Fitting a nanobody to a helical face of a nucleotidyl transferase domain

How do you grip a helical surface where greasy side chains lie next to charged ones? Covering hydrocarbon is favorable, but covering a charge is costly unless it finds a partner. That is the problem posed by our target, a polymerase nucleotidyl transferase domain-containing protein from Pseudomonadota. The structures and binding outcomes here are all computed predictions, and none has been measured.

Here is the target: MARHHATFSTRSAKRAAEIFVDRLRDRYDVERAILFGSRARGDHRPDSDVDLAIVLRGERQDFIGTKLDMAGIAFDVMLETGLLVQAFPIWGDDLAHPERFANPTLIRAIASEGIGVA

And here is the starting nanobody: QVKLEESGGGSVQTGGSLRLTCAASGRSFIILRAGWFRQAPGKEREFVSGINFRDGDAGYADSVKGRFTISRDNAKNTVDLQMNSLKPEDTAIYYCAALILLLWTRGGEPSVYWGQGTQVTVSS

Co-folded model of the target and the binder:
């Protein structure tokens, strides 16, 4: 079976996530990545962004700097895959503590509907 | 608040050259990354070229390597695509995309902005 560019299926989203996480691991201690949002629910469009929660080991770091790093990597991954990863960093055990976030509902949604990837 | 405008599209014969320019304008911003994509009729949008504005590192799709050159100007906030040795297969609408950080917003998150596209037509 000939390989497609990974821009048009759930496999494409998994590939984009895998490439993204692999590149993150050059700079960050990634425990795991969790797909959430429309692609995790299965109601996405083919060109929908890939929403990923990135669980990082260790103490919380500079959130803004981390998001900038991740956005740059995500853009580079979009060049290869055609899909934009929307990364959301989470440190340590914070995923178990939605009350620590400005949007606890999002954290609960990640926990309840998220799919572990890479 | 930020607008990307492509220019330089048009019609040329096979073997000809065109230079596309994507200019970003707006209130206080930094371009972190930019790239060119294209979409031909009946085909899906495909990557053409991308560039890191910080260090100028560039990448190209295999179909355009050796014929196209991407460059950026940090002072003018432009990204250019020099297209040489054009073929009918290069006919498409070309779109600029850029990862942009707005400096006037607190805790601003960089976002991807897209231009409206410019038509490139290569006749035999």
């Amino acid at each position: 079976m000939a390989r497609h560019h990974a821009t048009f299926s759930t496999r494409s989203a998994k590939r984009a996530a895998e490439i993204f996480v692999d590149r993150l691991r050059d700079r960050y201690d990634v425990e795991r990545a969790i797909l959430f949002g429309s692609r995790a629910r299965g109601d996405h469009r083919p060109d929908s962004d890939v929403d990923l929660a990135i669980v990082l080991r260790g103490e919380r770091q500079d959130f803004i700097g981390t998001k900038l790093d991740m956005a740059g990597i995500a853009f580079d991954v979009m060049l290869e895959t055609g899909l934009l990863v929307q990364a959301f960093p989470i440190w340590g055990d914070d995923l178990a503590h939605p009350e620590r976030f400005a949007n606890p509902t999002l954290i609960r949604a990640i926990a309840s509907e998220g799919i572990g990837v890479a | 608040q930020v607008k990307l405008e492509e220019s330089g599209g048009g019609s040329v014969q096979t073997g000809g050259s065109l230079r596309l320019t994507c200019a970003a304008s707006g209130r206080s911003f930094i371009i972190l990354r930019a790239g060119w994509f294209r979409q031909a009729p009946g085909k899906e949008r495909e990557f053409v070229s991308g560039i890191n504005f910080r260090d100028g590192d560039a990448g190209y799709a295999d179909s355009v390597k050796g014929r196209f050159t991407i460059s950026r100007d940090n002072a003018k906030n432009t990204v250019d695509l020099q297209m040489n040795s054009l073929k009918p297969e290069d006919t498409a609408i070309y779109y600029c995309a850029a990862l942009i950080l707005l400096l006037w917003t607190r805790g601003g998150e960089p976002s991807v902005y897209w231009g409206q596209g410019t038509q490139v037509t290569v006749s035999s």

Numbering runs sequentially along each chain, not by an antibody scheme. At the start, the binder's CDR3 loop lies against the target's Lys67, Leu68, Ala71, Phe75 and Leu84. Arg33 in CDR1 reaches the target's Asp76, while framework residues Phe37, Phe47 and Trp114 together cover its Met78 and Leu79. Every substitution is made in the binder, on the running best.

We begin with glycine 35 to asparagine in CDR1 and alanine 97 to phenylalanine in CDR3. Both original residues graze the target's Phe75. The design ranks far lower than the start, with no reliable binding pose. There may be too little room here for larger side chains.

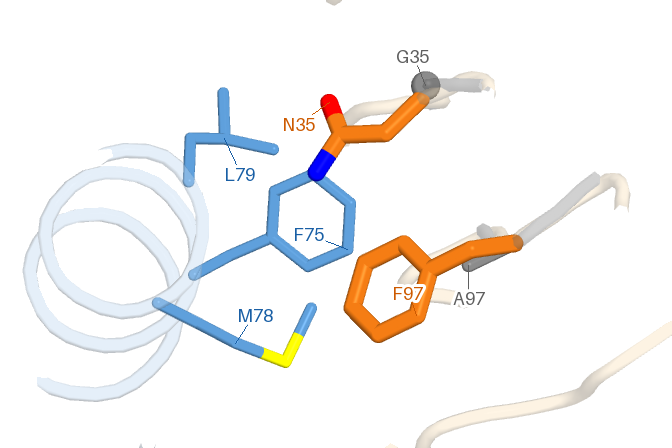
Asn35 and Phe97 overlaid on the earlier pose near target Phe75, Met78 and Leu79, with old side chains gray, new ones orange and target residues blue. Only one of the repeated predictions is pictured each time, with dashes for its possible hydrogen bonds; only those that persist from model to model count as bonds in the text.

Next come leucine 99 to lysine and leucine 101 to histidine, in CDR3. Leu99 rests on the target's Ala71 and Phe75, and Leu101 on its Leu68. This pair ranks far lower, and its placement is uncertain. Polar groups probably make poor partners for that hydrocarbon surface.

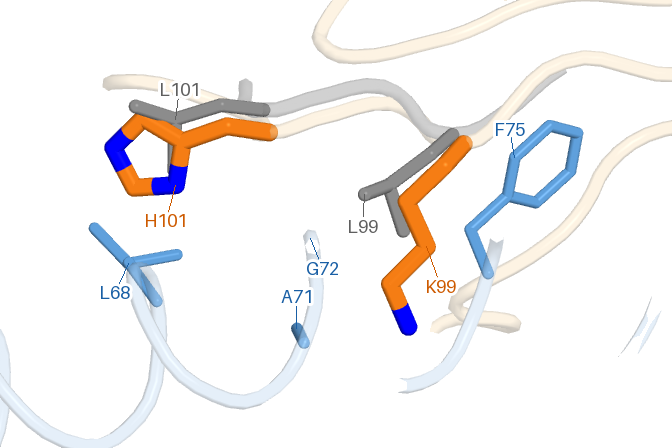
Lys99 and His101 with target Leu68, Ala71, Gly72 and Phe75.

Now take alanine 97 to serine, beside the target's Phe75, and leucine 101 to tyrosine, against its Leu68. The design ranks higher and becomes the running best. Ser97 brushes Phe75 and Met78, while Tyr101 keeps the Leu68 contact. Serine may be small enough to fit, and the ring may cover Leu68 better, but we cannot divide the credit.

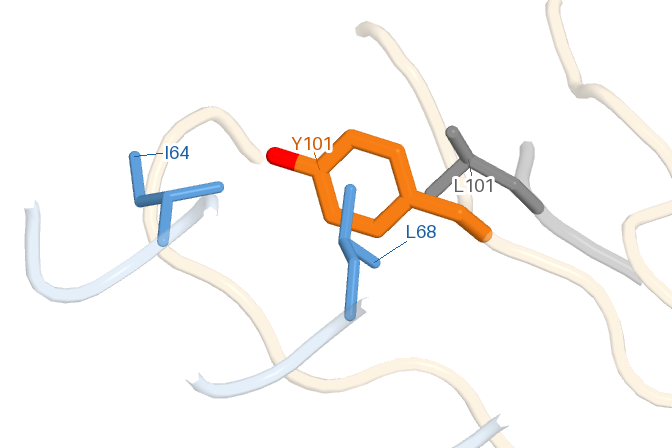
Leucine 101 to tyrosine, with target Ile64 and Leu68.

Leucine 32 to isoleucine alters a CDR1 residue that skims the target's Leu68. With it comes proline 110 to lysine, where CDR3 lies on Leu68 and Ala71. The result ranks far lower and has no dependable pose. A positive charge near the target's Lys67 is a plausible cause.

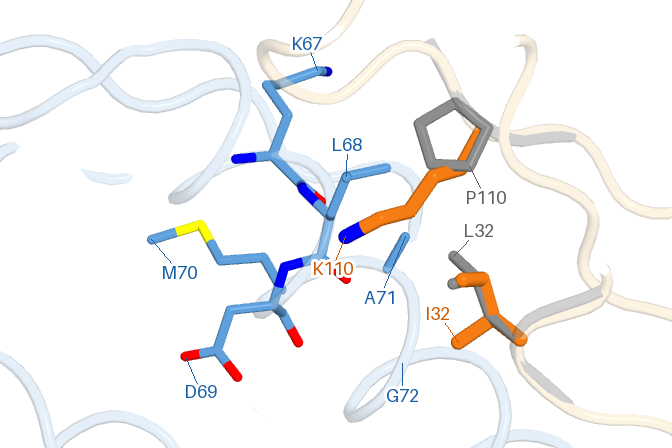
Lys110 and Ile32 overlaid on the earlier pose, with target Lys67, Leu68, Ala71 and their neighbors.

The following design combines glycine 108 to leucine, at a position without steady contact, and proline 110 to valine, over the target's Leu68 and Ala71. It ranks higher, so both substitutions are carried forward. Val110 keeps those partners and adds Lys67, which Leu108 also grazes, while the binder's Glu109 no longer lies against that lysine. Its hydrocarbon stem may serve as a nonpolar surface.

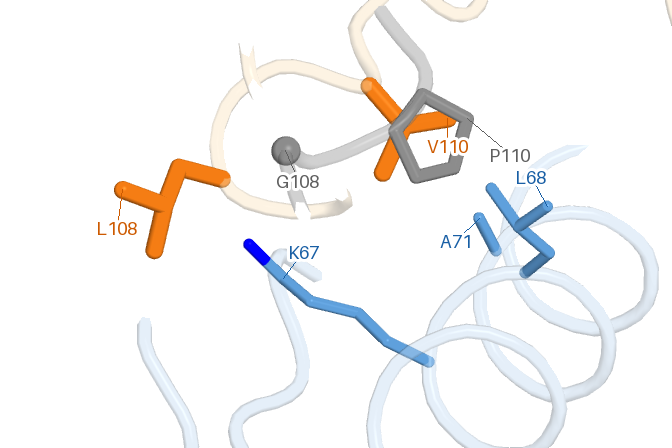
Val110 and Leu108 with target Lys67, Leu68 and Ala71.

Consider arginine 33 to leucine with alanine 34 to threonine. Arg33 lies across the target's Gly72 and Phe75 and forms a salt bridge with Asp76; Ala34 just reaches Phe75. The design ranks far lower, with no trustworthy pose. Leucine cannot pair with the aspartate, which likely matters.

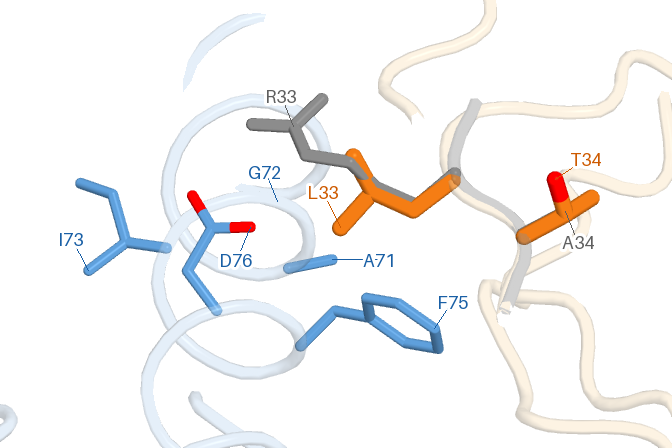
Leu33 and Thr34 overlaid on the earlier pose, with target Gly72, Phe75, Asp76 and their neighbors.

Glycine 107 to histidine changes a residue lightly touching the target's Ile64 and Lys67, and valine 110 to proline restores the original residue over Lys67, Leu68 and Ala71. Together they rank lower. His107 finds no steady partner and Pro110 gives up Lys67, although Leu108 now meets Ile64. That fits a useful role for valine, though losing glycine could also contribute.

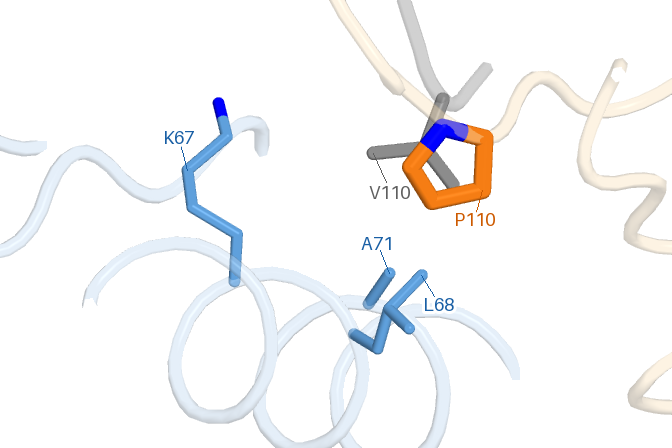
Valine 110 to proline, with target Lys67, Leu68 and Ala71.

Then we have phenylalanine 53 to lysine, at a CDR2 position with no lasting target contact, and arginine 106 to lysine, at the fringe of the target's Ile64. This design ranks far lower. The pose shifts, yet Lys53 remains unengaged and Lys106 still skims Ile64, so these contacts do not explain the loss.

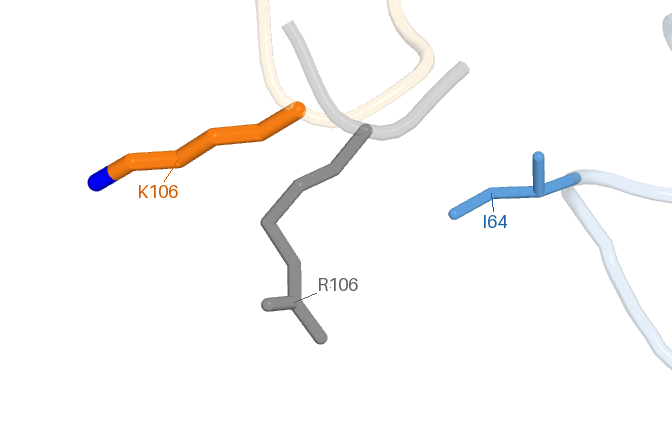
Arginine 106 to lysine, with target Ile64.

Arginine 33 to threonine replaces the partner of the target's Asp76, while glycine 107 to arginine sits near its Ile64 and Lys67. The ranking is far lower, and no pose is convincing. Threonine cannot make the salt bridge, and the new arginine may be repelled by Lys67.

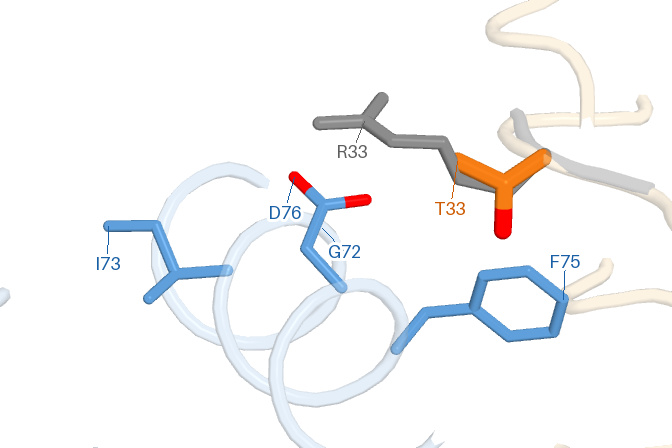
Thr33 overlaid on the earlier pose, with target Gly72, Ile73, Phe75 and Asp76.

What about alanine 34 to aspartate, at the edge of the target's Phe75, and leucine 99 to phenylalanine, over its Ala71 and Phe75? They rank far lower, leaving the binding mode unresolved. The aspartate may bury a charge, or the ring may crowd a space that suits leucine.

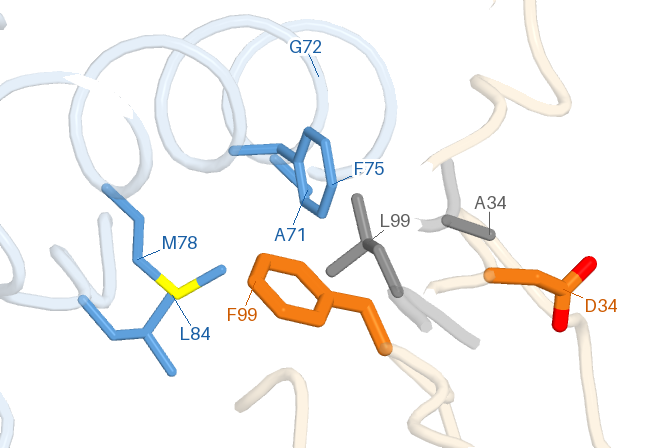
Phe99 and Asp34 with target Ala71, Gly72, Phe75, Met78 and Leu84.

Another design pairs arginine 33 to glycine, opposite the target's Asp76, with arginine 106 to glutamine, at the slight contact with its Ile64. It ranks far lower and cannot be placed reliably. Glycine supplies neither the charge nor the long stem that covered Gly72 and Phe75, a likely handicap.

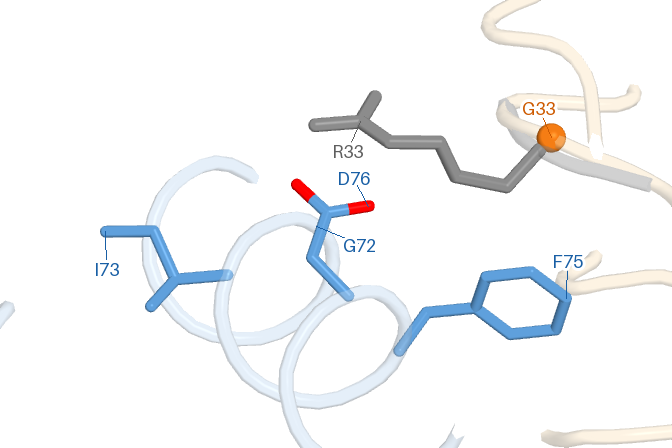
Gly33 overlaid on the earlier pose, with target Gly72, Ile73, Phe75 and Asp76.

Arginine 33 to tyrosine acts on the same salt bridge position, and valine 112 to isoleucine on a CDR3 residue nestled against the target's Phe75 and Leu84. This ranks far lower, without a settled pose. Bulk apparently cannot stand in for arginine's charge, although isoleucine might also crowd its site.

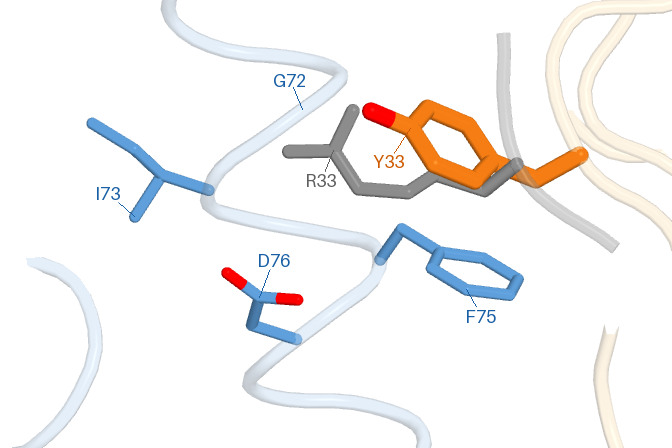
Arginine 33 to tyrosine, with target Gly72, Ile73, Phe75 and Asp76.

Now we make tyrosine 101 to phenylalanine, on the target's Leu68, and glycine 107 to leucine, beside its Ile64 and Lys67. The design ranks far lower. Phe101 still covers Leu68, Leu107 has no steady contact, and Leu108 picks up Ile64. These small changes hardly explain the drop; the loop may need glycine's flexibility, or the hydroxyl may matter.

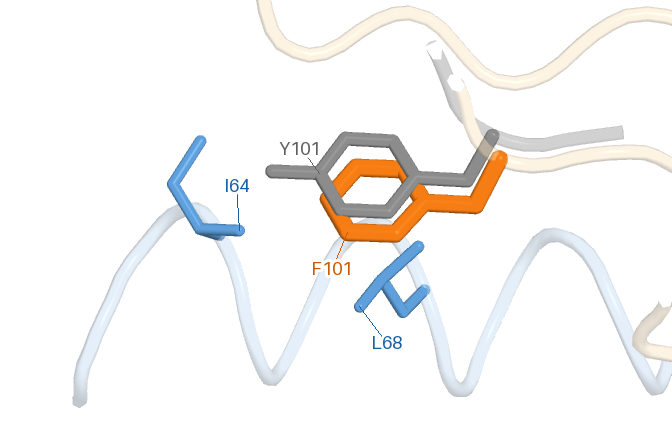
Tyrosine 101 to phenylalanine, with target Ile64 and Leu68.

Leucine 32 to tryptophan and tyrosine 101 to alanine both concern the target's Leu68, which Leu32 grazes and Tyr101 covers. The pair ranks lower. In a shifted pose, Trp32 lies against Leu68 and hydrogen bonds to its backbone, Ala101 scarcely reaches it, and Leu108 meets Ile64. Tryptophan perhaps makes up only partly for the missing tyrosine.

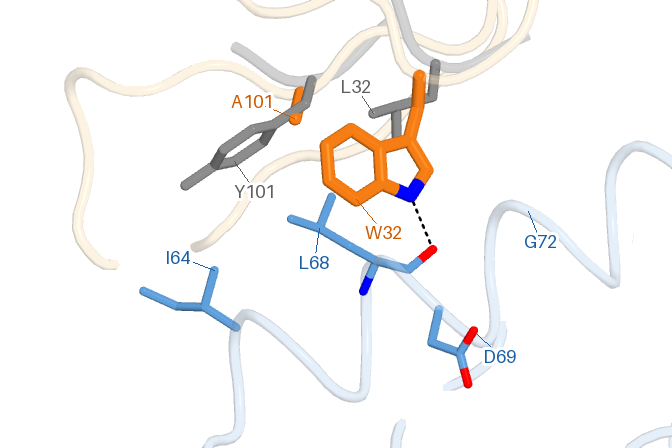
Trp32 and Ala101 with target Ile64, Leu68, Asp69 and Gly72.

Phenylalanine 29 to leucine in CDR1 and serine 111 to lysine in CDR3 change residues with no steady hold on the target. This design ranks higher and takes over as the running best. Neither new side chain makes a lasting contact, but Ser97 now sits more firmly against the target's Phe75. The benefit may be indirect, through loop shape.

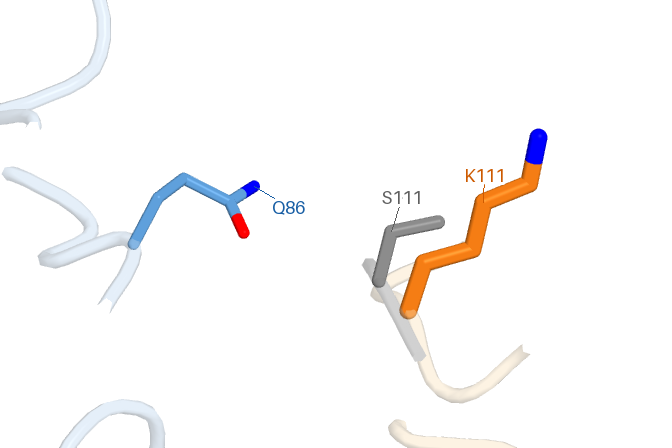
Serine 111 to lysine, with target Gln86.

We return to arginine 33 to threonine, opposite the target's Gly72, Phe75 and Asp76, now with serine 97 to valine, against its Phe75. The combination ranks far lower and yields no credible pose. The missing salt bridge could be enough, and branched valine may also fit poorly.

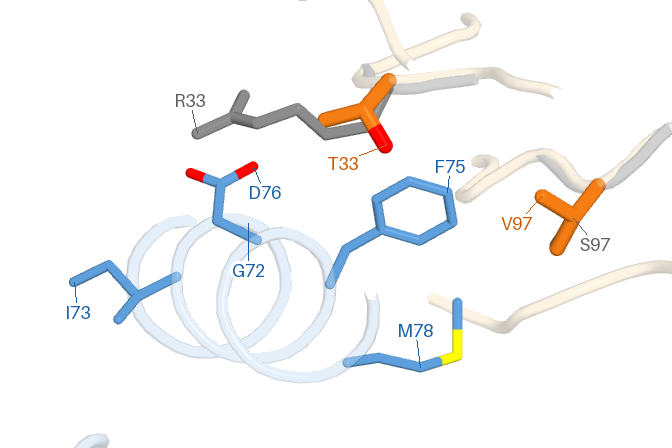
Thr33 and Val97 overlaid on the earlier pose, with target Gly72, Ile73, Phe75, Asp76 and Met78.

Glycine 35 to leucine enlarges a residue just touching the target's Phe75, and valine 112 to proline replaces one resting on its Phe75 and Leu84. This design ranks far lower, with its pose undetermined. Leucine may overfill the space, and proline may distort the backbone.

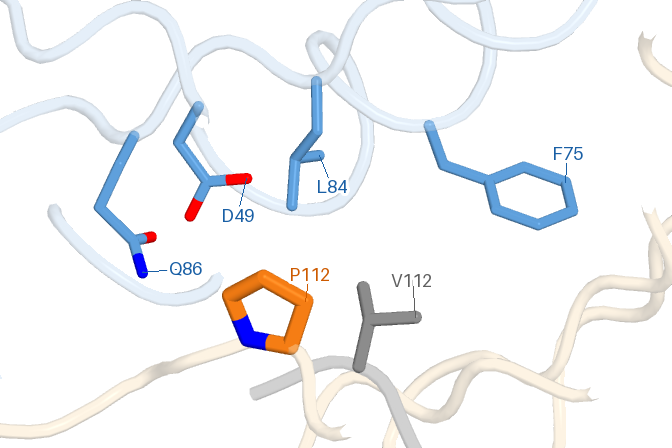
Valine 112 to proline, with target Asp49, Phe75, Leu84 and Gln86.

The best design overall therefore carries Leu29, Ser97, Tyr101, Leu108, Val110 and Lys111. It ranks far higher than the start, and its predicted interface is moderately confident.

Its sequence is: QVKLEESGGGSVQTGGSLRLTCAASGRSLIILRAGWFRQAPGKEREFVSGINFRDGDAGYADSVKGRFTISRDNAKNTVDLQMNSLKPEDTAIYYCSALIYLLWTRGLEVKVYWGQGTQVTVSS

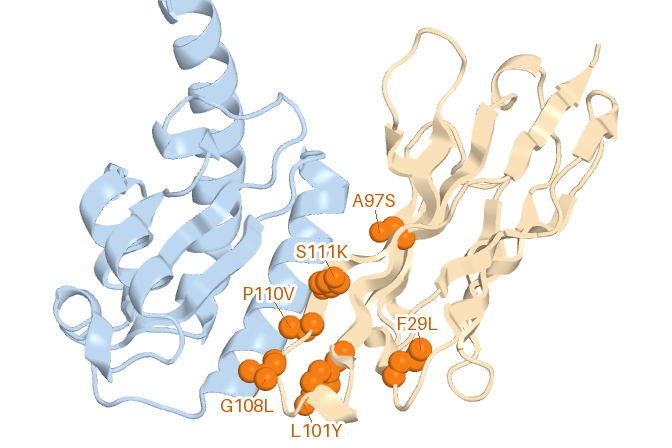
The whole final complex, with the target pale blue, the binder pale orange and side chains that differ from the start as orange spheres.

So what does this target want? The predictions favor nonpolar cover along its helical face, with one well-placed charge. On the binder, that means Leu99 over Ala71 and Phe75, Val112 against Phe75 and Leu84, Tyr101 on Leu68, and Val110 across Lys67, Leu68 and Ala71. Phe37, Phe47 and Trp114 cover the target's Met78 and Leu79, though they were never varied. The charge is the binder's Arg33, paired with the target's Asp76: every design that replaces it ranks far lower.

The predictions also favor small residues at binder positions 34, 35 and 97, close to the target's Phe75, and keeping glycine at binder position 107. They disfavor extra bulk around Phe75, charges on the nonpolar patch, and new positive groups facing Lys67. Because the substitutions always come in pairs, each of these preferences remains an inference.